Nanobody substitutions against a RovC-like DNA binding domain

The target is the T6SS transcription factor RovC-like DNA binding domain-containing protein from Alphaproteobacteria.

Target sequence: MTQAELRERAPEGVPLTEYDREIAPIYLRLLDADAAGADWREVSRIVLGVDAATEPRRAEVMHASHLARARWLRDGGYREFLGSTSS

Starting nanobody, numbered sequentially along the chain: QWQLVESGGGLVQAGGSLRLSCTASGRIPGTLGTGWYRQTAGNEREWVAFIFNGYTIHYADSVKGRFTISRDNAKNTVYLQMNSLKPEDTAVYYCARLGLSPSSLRLEAYWGQGTPVTVSS

This is the structural model for those sequences.
Amino acid sequence: MTQAELRERAPEGVPLTEYDREIAPIYLRLLDADAAGADWREVSRIVLGVDAATEPRRAEVMHASHLARARWLRDGGYREFLGSTSS
Amino acid sequence: QWQLVESGGGLVQAGGSLRLSCTASGRIPGTLGTGWYRQTAGNEREWVAFIFNGYTIHYADSVKGRFTISRDNAKNTVYLQMNSLKPEDTAVYYCARLGLSPSSLRLEAYWGQGTPVTVSS
């Protein structure tokens, strides 16, 4: 993984961004953790590198926004990416 | 590099069935999902079905109830079972995989060469 700088909030909207492509490994890990029922505080620490004990608001926002983006990608956003790829 | 190889296409009468296979020749570090698209002459590729993260499955409305996508991880293969085929299903079917590039770990798309399906009335 290139050291892509994680933003406090993931992108929103339809076009898949270069940020999304760079941090896709994080999206995959978030989806796996969510499916396993992991505690979001532990996920934030392990996956996002933010300690909810010291930075509770930042950890919560970062986790929620990136998980929401990952879910959007899972639920249909991939079609925008595949549809926009030159064949 | 990865190669996706589709098989199972051919000629079939309306109402018949075909099973398409998409086998990857290599391992991708992180696969977001694999799916099927189809294309008729003069048109853009149309999304058909996608299996995300091995569990979440989506279908285009035009194929719901007739097509089933599934995955066999041991064979690194994704299947599209096509039942109750109609002449409108005639197309070249492409397998697409969305996954991480081994070198950059960026999200990239990988496409097969396509397998033609013809449904005669």

Every structure and outcome here is computed, and none has been measured.

1. What do L98V+L105K+A109K, all in CDR3, do to the starting nanobody, our first reference? The variant scores far below it. In the reference, L98 lies against target Y78, F81 and L82, A109 against F81, and L105 against M1. The variant cannot be placed reliably. Less hydrophobic contact could explain this, but no single substitution can be blamed.

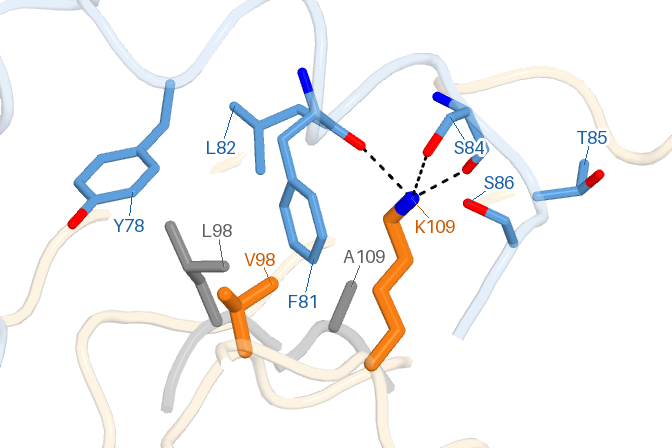
Binder A109K and L98V with target Y78, F81 and L82; old side chains are gray, new ones orange and target residues blue. Only one of the repeated predictions is pictured each time, with dashes for its possible hydrogen bonds; a bond that most other predictions lack is treated as absent in the text.

2. How does the nanobody fare with L32R+S104N+L107F? It is predicted to bind far worse, and no dependable complex emerges. In the reference, L32 in CDR1 touches target L28 and L73, L107 in CDR3 meets target R21 and A24, and S104 has no steady partner. Charge beside leucines or bulk at 107 may be responsible.

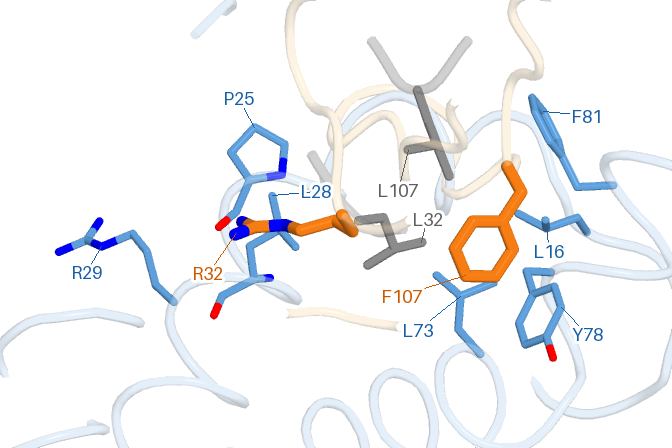
L107F and L32R overlaid on the reference pose, with target L28, L73 and F81.

3. What about L32F alone? It scores above the starting design and becomes the reference. The ring keeps target L28 and L73 and adds A24 and Y27. Elsewhere, binder E108 gains a salt bridge to target R21 and F52 reaches target Y78, while H58 loses Y78 and L100 loses target L28. The benefit could come from the ring or from these wider shifts.

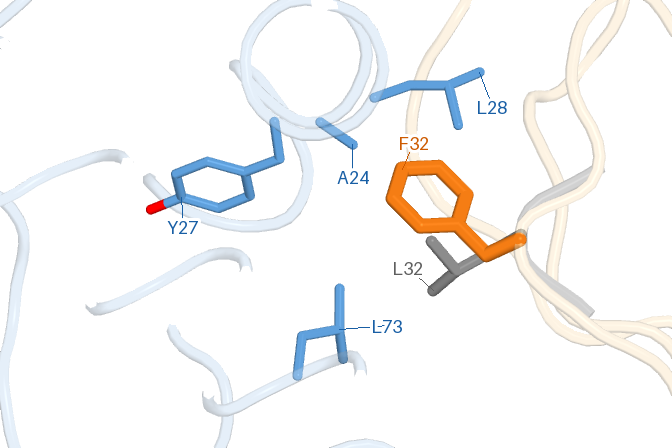
L32F with target A24, Y27, L28 and L73.

4. With F32 carried forward, what does L107D do? It is predicted to be strongly deleterious. L107 hydrogen-bonds through its backbone to target R21 and rests against R21 and A24. Aspartate has the same backbone atoms, yet the complex becomes uncertain, which suggests that the nonpolar side chain matters too.

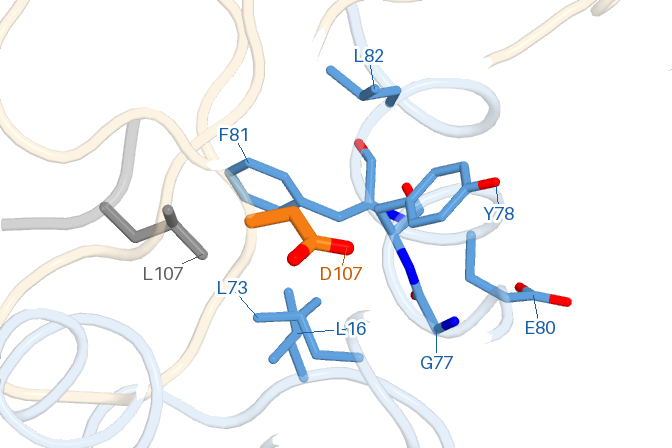
L107D overlaid on the reference pose, with target L16, Y78 and F81.

5. What follows from F52L in CDR2? The variant is inferior by the score. F52 spans target L31, L73, R74 and Y78, whereas leucine keeps only the last two. Binder L98 and L100 gain contacts, but F32 and T56 lose some, and E108 loses its salt bridge. The ring probably covers a patch too broad for leucine.

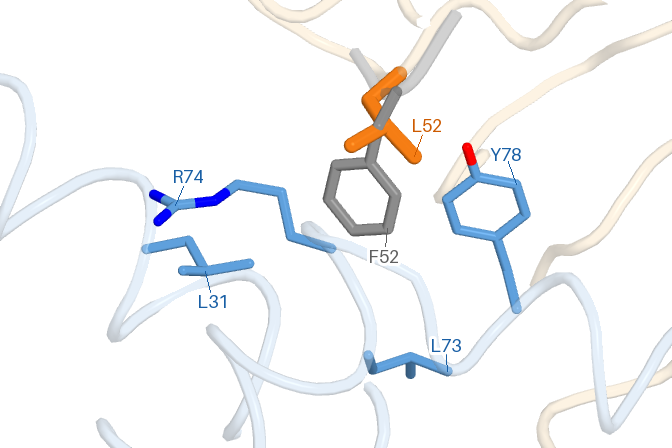
F52L with target L31, L73, R74 and Y78.

6. How does an aromatic side chain do in CDR3, with L107Y? By the model, this variant is far less likely to bind. Leucine's contacts with target R21 and A24 give way to no clear arrangement. Tyrosine's rigid ring and polar hydroxyl may fit poorly where leucine sits.

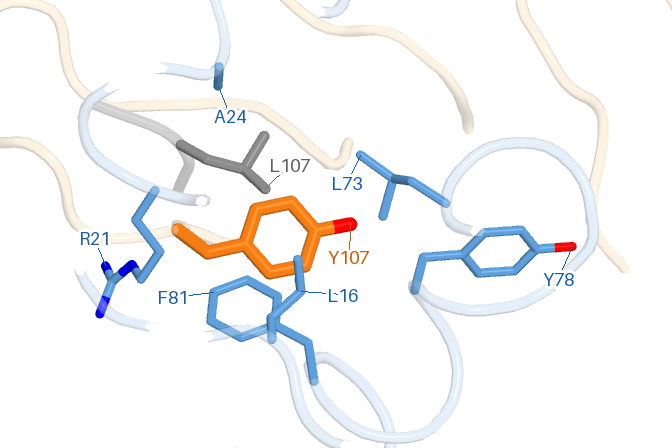
L107Y overlaid on the reference pose, with target L16, R21 and A24.

7. Where does F32V+G54D+S103R, a substitution in each CDR, land? Far below the reference in score, with no trustworthy placement. Valine removes the ring that touches target A24, Y27, L28 and L73. Binder G54 and S103 have no steady contacts, but new charges there could alter their loops, so the cause stays open.

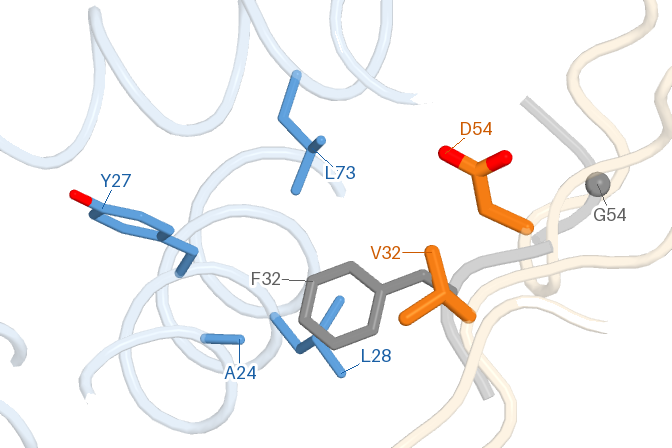
F32V and G54D with target A24, Y27, L28 and L73.

8. What would you expect of G30R+F50L+R106G? The predicted binding is far worse, and the new contacts cannot be assigned. In the reference, G30 only grazes target L28, F50 in CDR2 lies against target Y78 and L82, and R106 in CDR3 forms salt bridges with target E18 and E22. Losing the ring or the charge could each be costly.

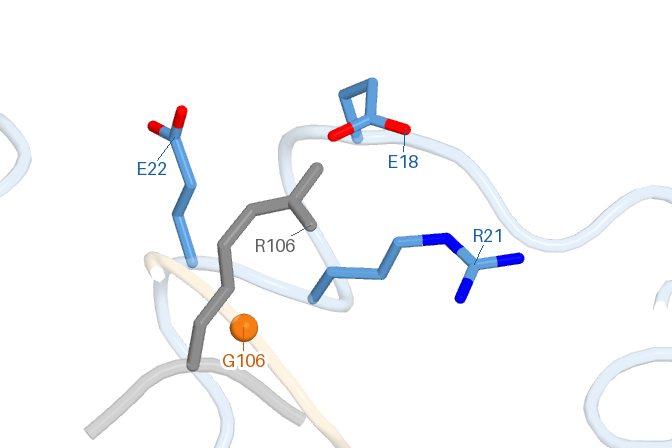
R106G with target E18, R21 and E22.

9. What happens with R106D on its own? It scores far below the reference and yields no reliable complex. An acid replaces the arginine that pairs with target E18 and E22, plausibly turning attraction into repulsion. Those glutamates seem to matter more to this position than the nearby positive charge of target R21.

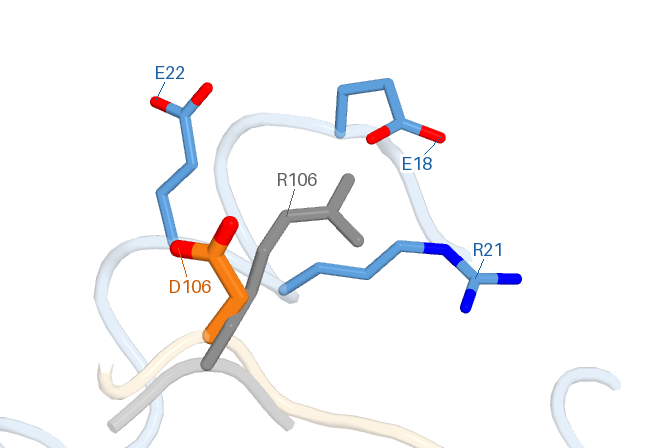
R106D with target E18, R21 and E22.

10. What is the effect of N53S in CDR2? It is predicted to be deleterious. Asparagine only brushes target L28 and D32, and the shorter serine has no steady partner, although binder L100 regains target L28. Asparagine's reach toward D32 may help, but such light contacts explain little.

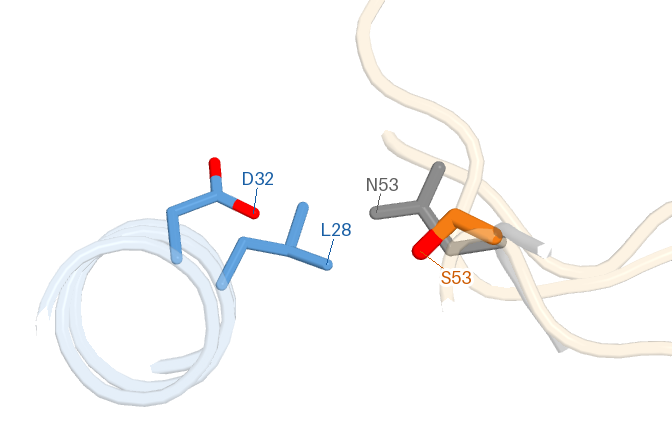
N53S with target L28 and D32.

11. How does F52S+L100Q+L107I compare with the reference? It is far inferior by the score, with no settled position on the target. Polar residues replace both F52, with its broad patch around target L73 and Y78, and L100, which touches target A24 and P25. Isoleucine changes the branching beside target R21 and A24. Any of these could contribute.

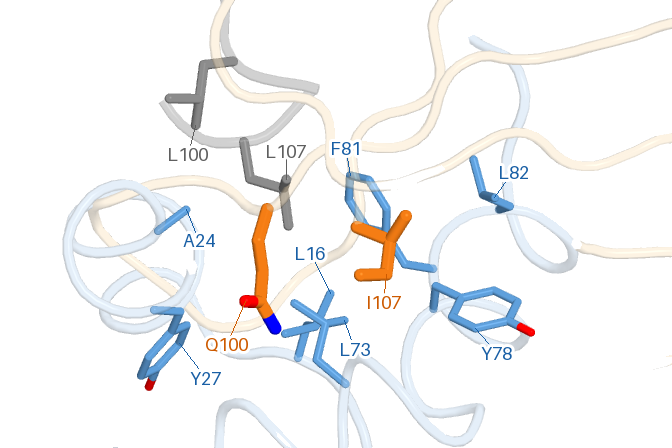
L107I and L100Q overlaid on the reference pose, with target A24, Y27 and F81.

12. What does L98G do in CDR3? It makes binding far less likely, by the model. L98 touches target F81 in this reference, and the variant has no convincing fit. Glycine removes the hydrophobic side chain and frees the backbone, and either effect might unsettle the loop.

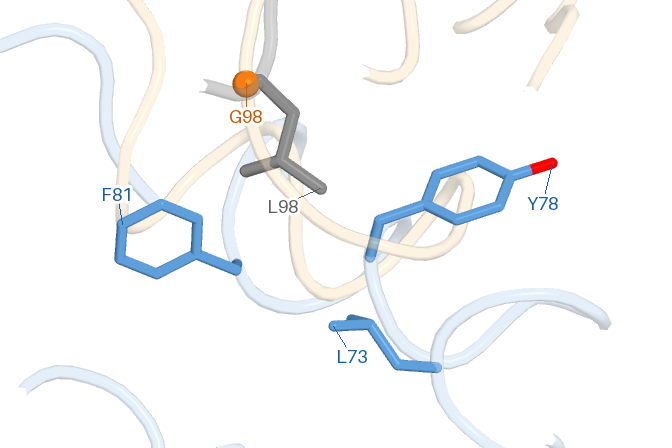
L98G overlaid on the reference pose, with target L73, Y78 and F81.

13. What would you predict for G30S+F32P+L105G? It is superior by the score and becomes the reference. P32 keeps only target L28, S30 has no steady contact, and G105 skims target R21 and P25. Elsewhere, framework Y37 gains a hydrogen bond to the backbone of target R79, framework R45 meets target S86, and F52 reaches target L28. Altered loop shapes may seat the nanobody better, but no one substitution can take the credit.

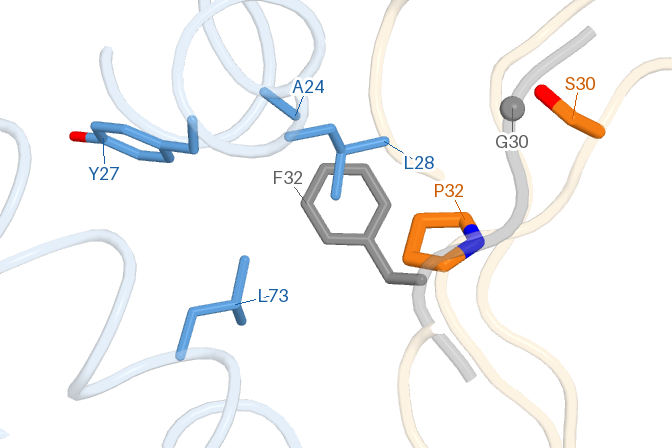
F32P and G30S with target A24, Y27, L28 and L73.

14. With those three carried forward, how does L107A fare? It is predicted to bind far worse. L107 still holds target R21 and A24 in the reference, while the alanine variant cannot be placed with confidence. Taken with aspartate and tyrosine, this suggests that leucine's size and shape matter alongside its nonpolar character.

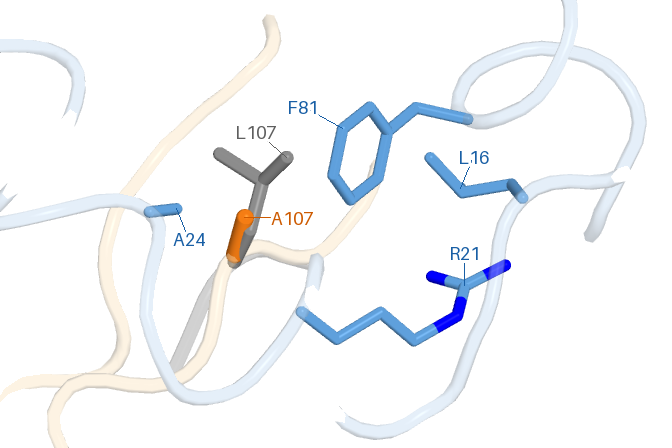
L107A with target L16, R21, A24 and F81.

15. What comes of Y55I+R106Q+L107W? The combination is predicted to be strongly deleterious and leaves the interface undefined. Y55 in CDR2 has no steady contact to lose. Glutamine removes the charge facing target E18 and E22, and tryptophan adds bulk by target R21 and A24. Both are plausible causes, though neither is isolated.

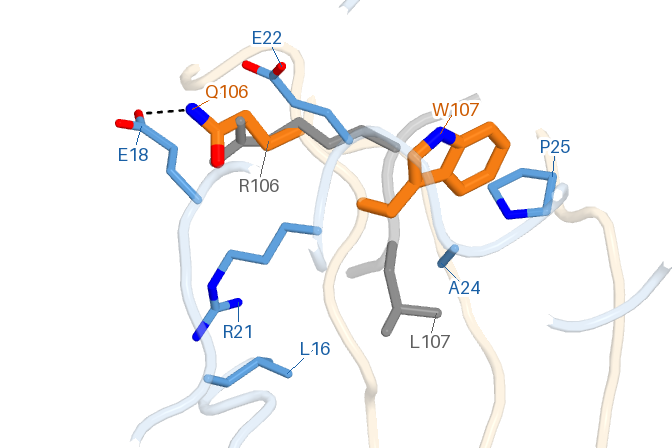
L107W and R106Q with target E18, R21, E22 and A24.

16. How does CDR2 respond to F52I? The variant scores far below the reference and has no dependable placement. F52 now touches target L28, L31, L73, R74 and Y78. Isoleucine, like leucine before it, is hydrophobic, so the missing feature is probably the ring's reach and flat face.

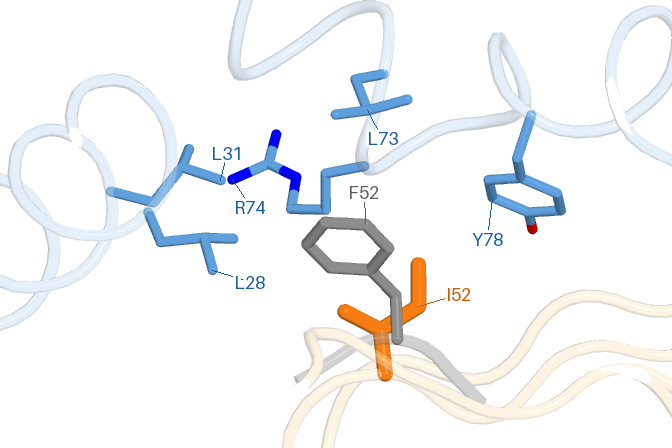
F52I overlaid on the reference pose, with target L28, L31, L73, R74 and Y78.

17. What do N53H+L98I+L107Q do together? They leave a design far less likely to bind, by the model, whose contacts are uncertain. In the reference, N53 grazes target D32, L98 lies against target Y78, F81 and L82, and L107 meets target R21 and A24. Earlier trials make the loss of L107 a suspect, but the others may contribute.

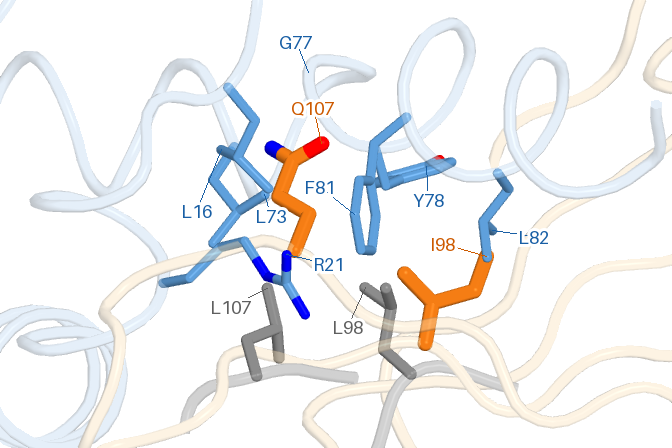
L107Q and L98I overlaid on the reference pose, with target R21, Y78, F81 and L82.

18. What about P32M in CDR1? It is far inferior by the score. Methionine keeps target L28 and adds L73, but binder F52, L98 and A109 lose target L28, L82 and T85 respectively. Proline may hold the loop in a shape that supports the wider interface, which would matter more than extra contact at position 32.

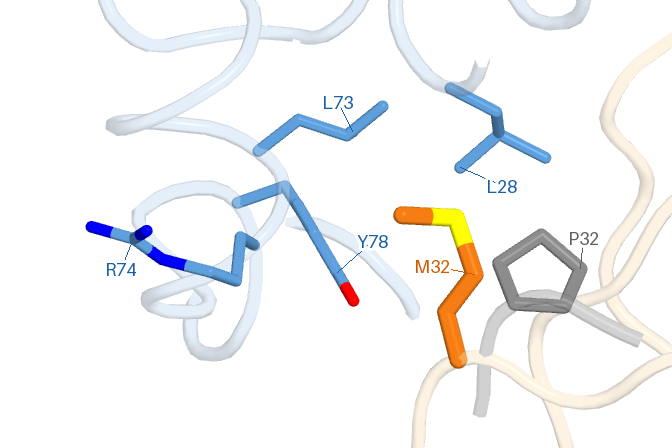
P32M with target L28, L73, R74 and Y78.

The best design is that of trial 13, which differs from the start by G30S+L32P+L105G. It scores far above the starting nanobody, and its interface is predicted with moderate confidence.

Final sequence: QWQLVESGGGLVQAGGSLRLSCTASGRIPSTPGTGWYRQTAGNEREWVAFIFNGYTIHYADSVKGRFTISRDNAKNTVYLQMNSLKPEDTAVYYCARLGLSPSSGRLEAYWGQGTPVTVSS

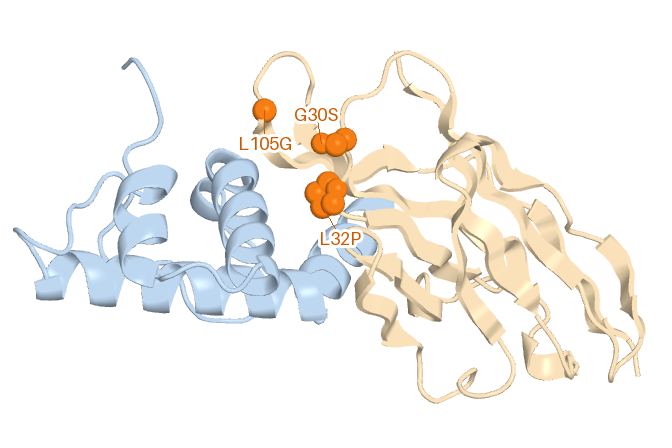
The final complex, with the target pale blue, the binder pale orange and the side chains that differ from the start as orange spheres.

So what does this target want from a binder? In CDR3, the predictions favor arginine at 106 facing target E18 and E22, leucine at 107 against target R21 and A24, and leucine at 98 against target Y78, F81 and L82. In CDR2, they favor phenylalanine at 52 across target L28, L31, L73, R74 and Y78, and asparagine over serine at 53. In CDR1, they favor proline at 32, at least alongside S30 and G105. Binder F50 and framework Y37, R45, W47 and W111 also cover the target from Y78 to S86, and binder E108 pairs with target R21, though none of these is tested alone.

The predictions argue against reversing the charge at 106, putting a charged, tiny or aromatic residue at 107, trading the ring at 52 for an aliphatic chain, or stripping the side chain from 98. They also caution against choosing a residue for its own contacts alone, since methionine at 32 touches more of the target than proline and scores far below it.